Side-chain chemistry at an antibody interface with a LuxR-related regulator

A site that mixes acidic, basic and nonpolar side chains asks a binder to pair opposite charges and cover hydrophobic surface without stranding polar groups away from water. Here that site lies on a largely helical face of a LuxR C-terminal-related transcriptional regulator from Armatimonas sp., and the binder is an antibody Fv.

The target sequence, possibly one domain of the protein: MSEVTKFELMPCLKALLDCCIEKGTTDTHVLAESLSLSEETVDTYWKRIKATLGIQKRHEAVRLVREGRILSKYSAKPGGGVKAKAFRATKVSHFLGLAA

The starting binder: VH: EVQLQQSGAELVKPGASVKLSCTASGFTFNDDETHWVKQRPEQGLEWIGRILTNLGETKYDPKFQGKATITADTSSNAAYLQLSSLTSEDTAVYFCARPGRSYYYWGQGTLVTVSS VL: DIVLTQSPASLAVSLGQRATISCRASESPDGEDPIYLHWYQQKPGQPPKLLIYRVSNLQSGIPTRFSGSGSRTDFTLTINPVEADDVATYYCQQSLDGVMAFGGGTKLEIK

Numbering runs sequentially along each chain and follows no antibody scheme. Every structure, and every gain, loss or tie in binding, is a computed estimate rather than a measurement. Each round is built on and compared with the incumbent, the best design so far.

In round 1, the heavy-chain F29->Y/L52->F variant shows reduced predicted binding. Both original side chains only graze the target, whereas Y29 rests against target L37 and F52 against target T44. Elsewhere, heavy-chain L55 leaves target M10, and hydrogen bonds to target L37 and E40 disappear. The added bulk may buy local contact by disturbing its neighbours. The starting design stays.

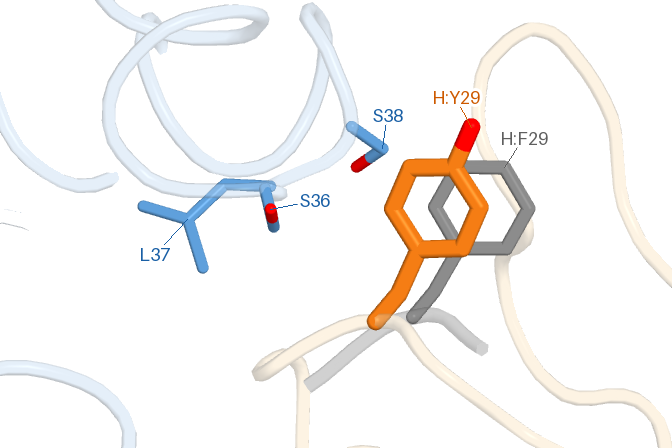
Heavy-chain F29->Y beside target S36, L37 and S38, with the old side chain gray, the new one orange and target residues blue. Dashes in these pictures mark polar contacts in a single prediction; a bond that most other predictions lack is treated as absent in the text.

Round 2 tries light-chain P34->H/L96->D, and in silico affinity improves over the incumbent. P34 and L96 hardly reach the target. H34 now lies against target T28 and hydrogen-bonds through its backbone to target D43, while D96 forms a salt bridge with target K47. Replacing proline frees a backbone NH, and a carboxylate suits a nearby lysine, so either could help. Both are carried forward.

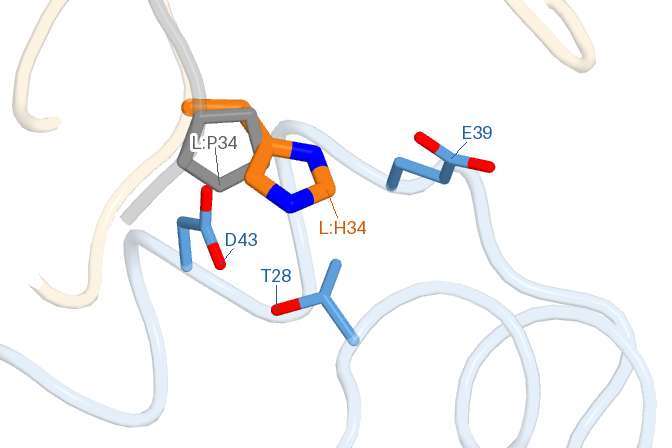
Light-chain P34->H with target T28, E39 and D43.

For round 3, heavy-chain L55->F/light-chain D97->G, the predicted effect on binding is strongly unfavorable. L55 nestles among target M10, C12, L13, Y45 and R48, but F55 merely brushes target P11. G97 gives up the aspartate's packing against target K47 and its salt bridge to R48, and the binder shifts. A poorly fitting ring and a missing charge are both plausible causes, and neither is kept.

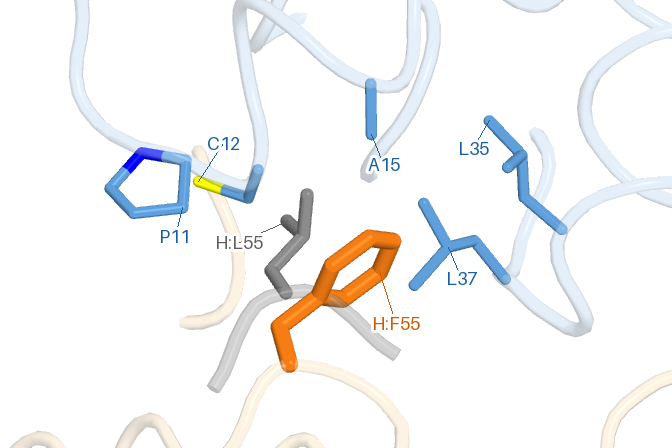
Heavy-chain L55->F near target P11, C12 and A15, with the old binder laid onto the new pose.

In round 4, there is reason to expect that heavy-chain N54->F/light-chain S95->R makes binding much weaker. F54 still meets target C12 and F87 but cannot replace the asparagine's hydrogen bond to target Y45. S95 hydrogen-bonds to target E40, and R95 forms a salt bridge there and also reaches target T44. These gains apparently fail to offset the lost bond or the cost of fitting larger residues. The incumbent stands.

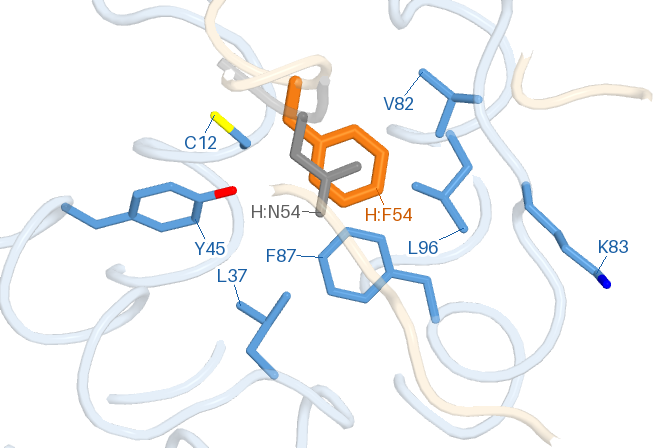
Heavy-chain N54->F with target C12, Y45 and F87.

Round 5 is the heavy-chain F29->Y/E57->W variant. Predicted verdict: a severely impaired binder. In the incumbent, F29 lies against target S36 and L37, and E57 pairs with target R48. The variant cannot be placed reliably, so its contacts are unknown. Removing the arginine's acidic partner is a reasonable suspect, although Y29 may contribute. Both substitutions are dropped.

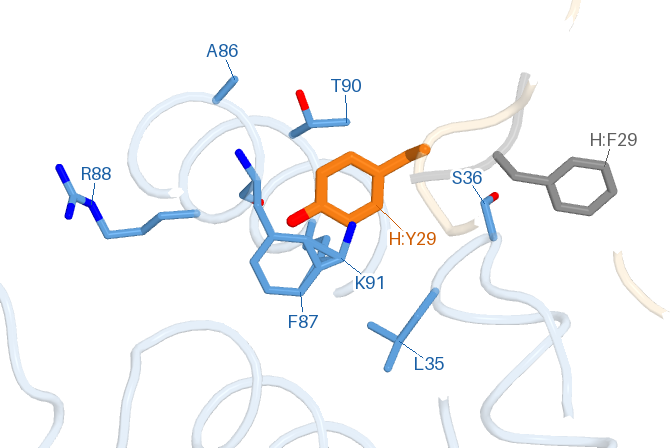
Heavy-chain F29->Y near target L35, S36 and F87, with the variant laid onto the earlier design's pose.

In round 6, the heavy-chain L55->M/light-chain Y36->F variant shows reduced binding in the model. Methionine keeps most of the leucine's neighbours but loses target M10. F36 still covers target E39, E40 and D43, yet without a hydroxyl it loses the hydrogen bonds to D43 and the E39 backbone. Covering acidic residues without offering a donor may be costly, though the two effects cannot be separated. Neither is retained.

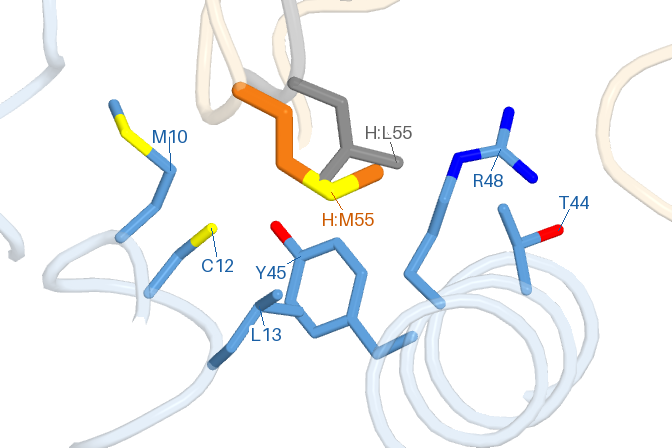
Heavy-chain L55->M among target M10, C12, L13, Y45 and R48.

Round 7 tries heavy-chain G56->E/R101->K, and computed affinity improves over the incumbent. Where glycine makes no lasting contact, E56 lies against target M10 and Y74 and hydrogen-bonds to that tyrosine. R101 only skims the target in the incumbent, whereas K101 forms a salt bridge with target E33 and a backbone hydrogen bond with target E39. Either new attachment could explain the gain, and both substitutions enter the incumbent.

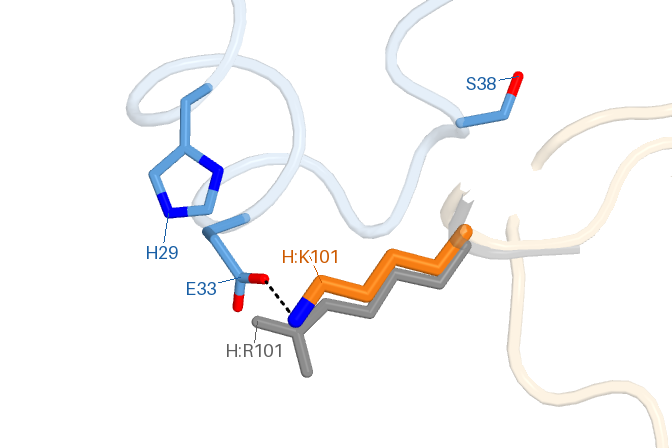
Heavy-chain R101->K with target H29, E33 and S38.

For round 8, light-chain Y36->L/D97->E, the modelled effect is strongly unfavorable. L36 touches target E40 and D43 but loses E39 and the tyrosine's hydrogen bonds. E97 stays against target K47 yet no longer pairs with R48, which suggests that reach matters here as well as charge. The variant is set aside.

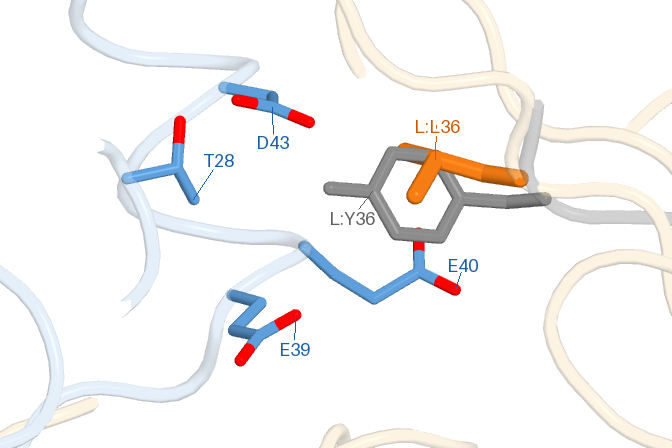
Light-chain Y36->L with target E39, E40 and D43.

In round 9, heavy-chain E56->G/light-chain D96->L is expected to make binding much weaker. Both positions revert to their starting residues and disengage, the first from target M10 and Y74 and the second from target K47. The pose also moves. This supports the value of the two acids taken together, without saying which matters more, and both remain in the incumbent.

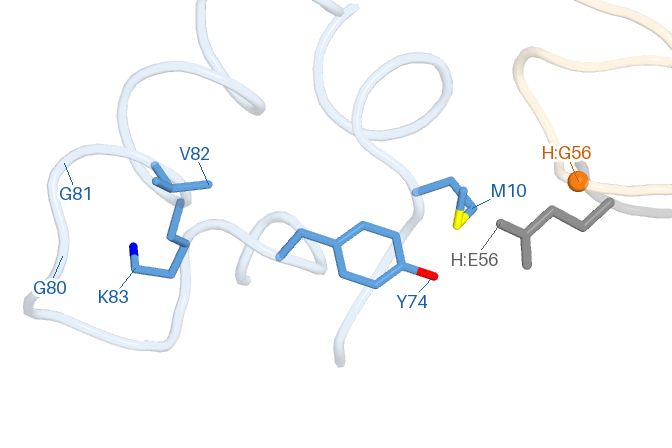
Heavy-chain E56->G near target M10 and Y74.

Round 10 is the heavy-chain D31->S/light-chain S95->R variant. Computed verdict: an impaired binder. D31 sits against target L37, S38 and T41 and hydrogen-bonds to the latter two, while the shorter serine holds none of them. R95 trades the serine's bond to the target E40 side chain for bonds to its backbone and to target T44. The cost could lie in the lost network or the arginine's bulk. Neither substitution is kept.

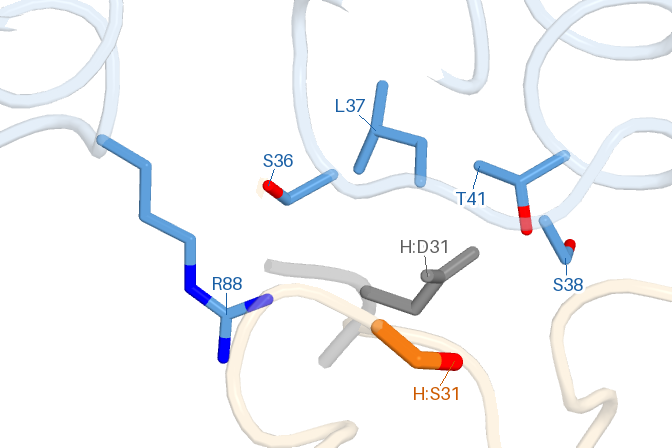
Heavy-chain D31->S with target L37, S38 and T41.

In round 11, the heavy-chain N54->I/Y104->R variant shows greatly reduced predicted binding. I54 retains target C12 but loses F87 and the hydrogen bonds to Y45 and R88. Y104 hydrogen-bonds to target E40, whereas R104 finds no stable partner despite its complementary charge. As in round 4, a nonpolar residue at heavy-chain 54 accompanies a large loss, hinting that the amide matters. The incumbent holds.

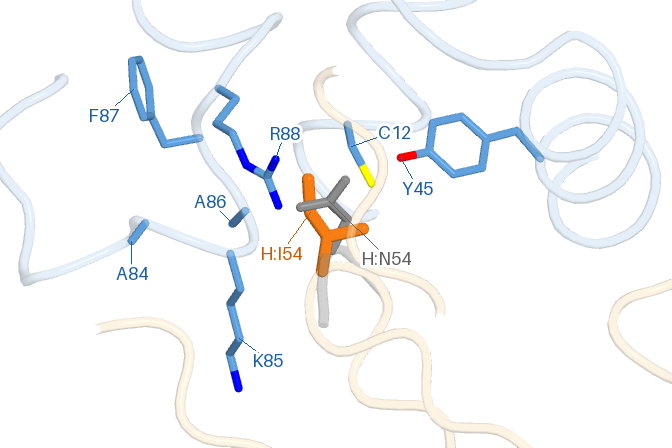
Heavy-chain N54->I with target C12, Y45, F87 and R88.

Round 12 tries heavy-chain E56->V/G100->D, and in silico affinity declines sharply. Valine keeps target M10 but gives up Y74. D100, like the glycine, scarcely meets target S38, while neighbouring heavy-chain K101 loses its salt bridge to target E33. Replacing a flexible glycine with an acid may disturb that loop, on top of the loss at Y74. Both are discarded.

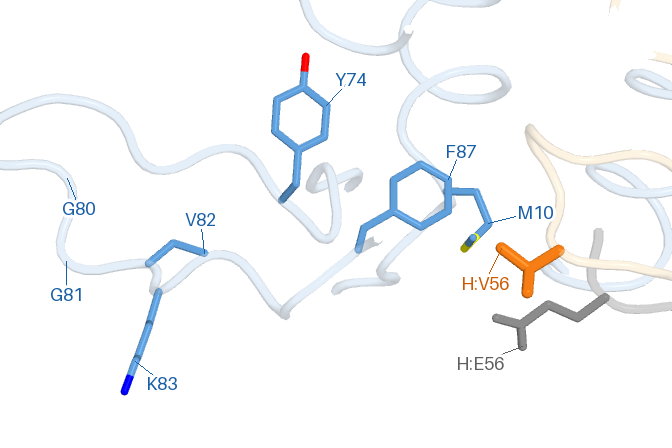
Heavy-chain E56->V near target M10, Y74 and F87.

For round 13, heavy-chain D32->R/light-chain S95->K, the predicted effect is roughly neutral. R32 loses the aspartate's salt bridge to target R88, while K95 replaces the serine's hydrogen bond to target E40 with a salt bridge. The pose shifts. The changes may cancel, or both may matter little, and the incumbent is unchanged.

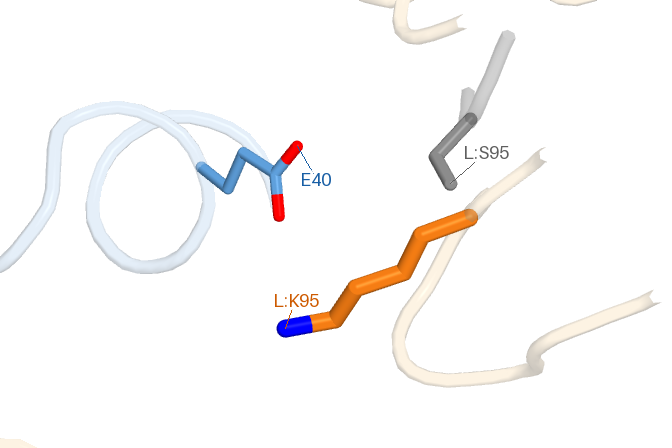
Light-chain S95->K beside target E40.

In round 14, there is reason to expect that heavy-chain D31->N/Y104->H makes binding neither stronger nor weaker. H104 preserves the tyrosine's hydrogen bond to target E40. N31, however, loses the bonds to target S38 and T41 and only brushes L37. The contacts do not explain the tie, which cautions against blaming round 10 on the loss of D31 alone. Neither substitution is adopted.

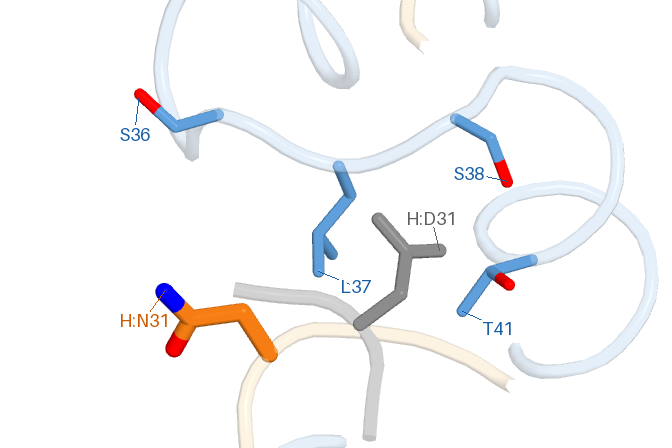
Heavy-chain D31->N with target L37, S38 and T41.

Round 15 is the heavy-chain L52->F/P99->D variant. Modelled verdict: a greatly impaired binder. The original residues contribute little contact. F52 now meets target T44, and D99 hydrogen-bonds to target S38 and T41 but brings its negative charge close to target E40. Heavy-chain L55 loses target M10, and heavy-chain K101 loses target E33. Repulsion, crowding or altered loop shape may outweigh the new bonds, and the incumbent stays.

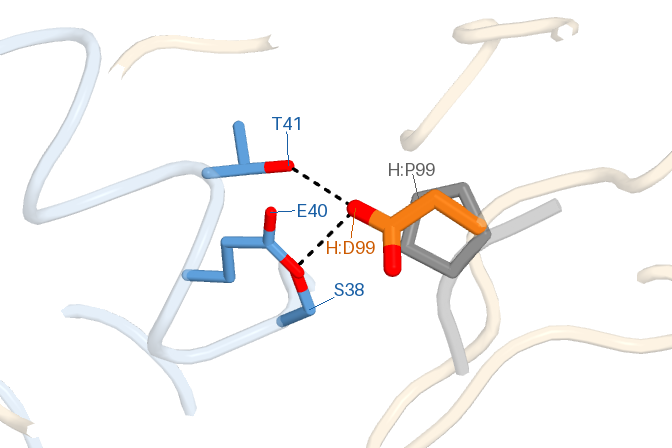
Heavy-chain P99->D with target S38, E40 and T41.

In round 16, the heavy-chain D32->N/T58->I variant shows improved predicted binding. N32 gives up the salt bridge to target R88, and neither threonine nor isoleucine at 58 has a lasting target contact. The contacts do not account for the gain, which may be an indirect effect on the loops. Both substitutions are carried forward.

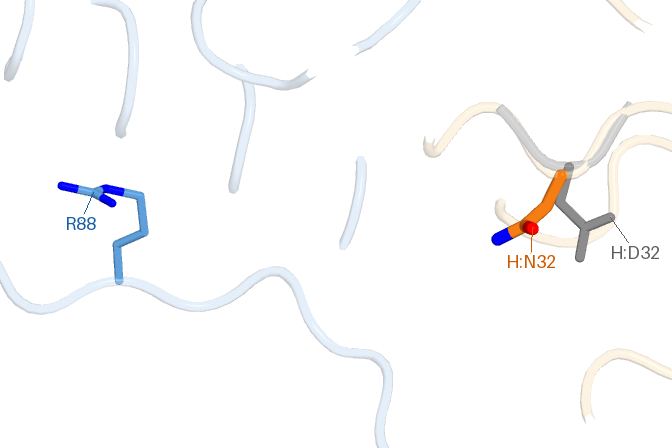
Heavy-chain D32->N near target R88.

Round 17 tries heavy-chain L55->F/E57->D, and computed affinity falls far below the incumbent's. Beforehand, L55 fits among target M10, C12, L13 and Y45, and E57 pairs with target R48. No dependable arrangement emerges for the variant. The ring may be too bulky, consistent with round 3, or the shorter acid may not reach the arginine. Neither is kept.

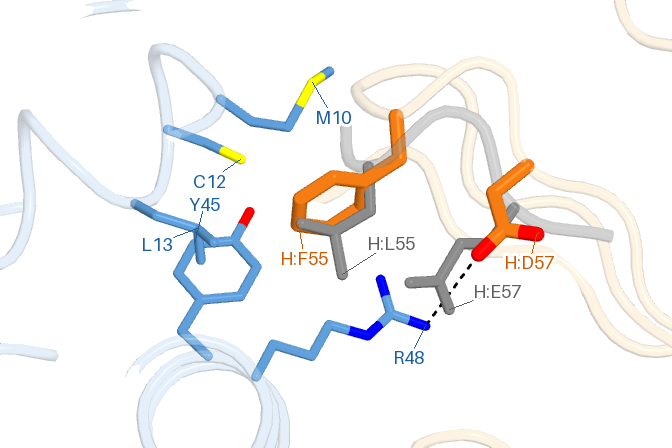
Heavy-chain L55->F/E57->D with target M10, C12, L13, Y45 and R48.

The best design overall is the incumbent from round 16, predicted to bind far better than the start and with a confidently modelled interface. It carries heavy-chain D32->N/G56->E/T58->I/R101->K and light-chain P34->H/L96->D.

Its sequence: VH: EVQLQQSGAELVKPGASVKLSCTASGFTFNDNETHWVKQRPEQGLEWIGRILTNLEEIKYDPKFQGKATITADTSSNAAYLQLSSLTSEDTAVYFCARPGKSYYYWGQGTLVTVSS VL: DIVLTQSPASLAVSLGQRATISCRASESPDGEDHIYLHWYQQKPGQPPKLLIYRVSNLQSGIPTRFSGSGSRTDFTLTINPVEADDVATYYCQQSDDGVMAFGGGTKLEIK

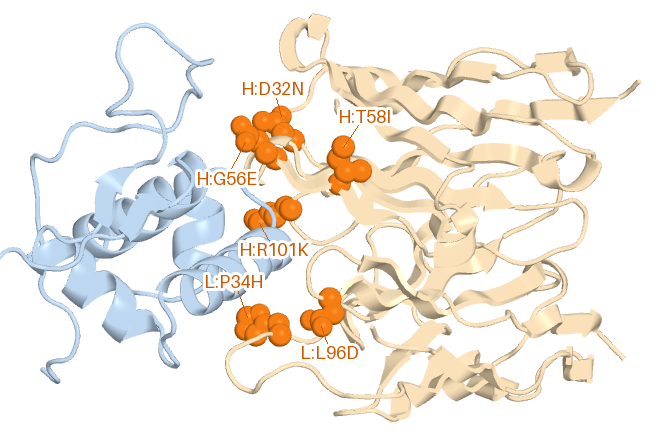
The whole final complex, with the target pale blue, the binder pale orange and side chains that differ from the start as orange spheres.

The predictions favor acids opposite the target's basic residues: light-chain D96 at target K47, light-chain D97 and heavy-chain E57 at target R48, and the unvaried light-chain E32 and D33 around target K47, K50 and R58. Opposite the acidic residues they favor donors and cations: light-chain Y36 at target E39 and D43, tyrosine or histidine at heavy-chain 104 for target E40, and heavy-chain K101 at target E33. Light-chain H34 adds a backbone bond to target D43.

At the nonpolar patch around target M10, C12 and L13, they favor leucine at heavy-chain 55, flanked by polar N54 and E56 bonding to target Y45 and Y74. Heavy-chain D31 engages target S38 and T41, though asparagine appears tolerable there.

Because the substitutions come in pairs, the cautions are inferences. The predictions disfavor phenylalanine at heavy-chain 52 or 55, tyrosine at heavy-chain 29, nonpolar residues at heavy-chain 54, acids at heavy-chain 99 or 100, arginine at light-chain 95, and removing or resizing the acids that face target R48. They favor side chains matched in charge and reach that leave the neighbouring contacts largely in place.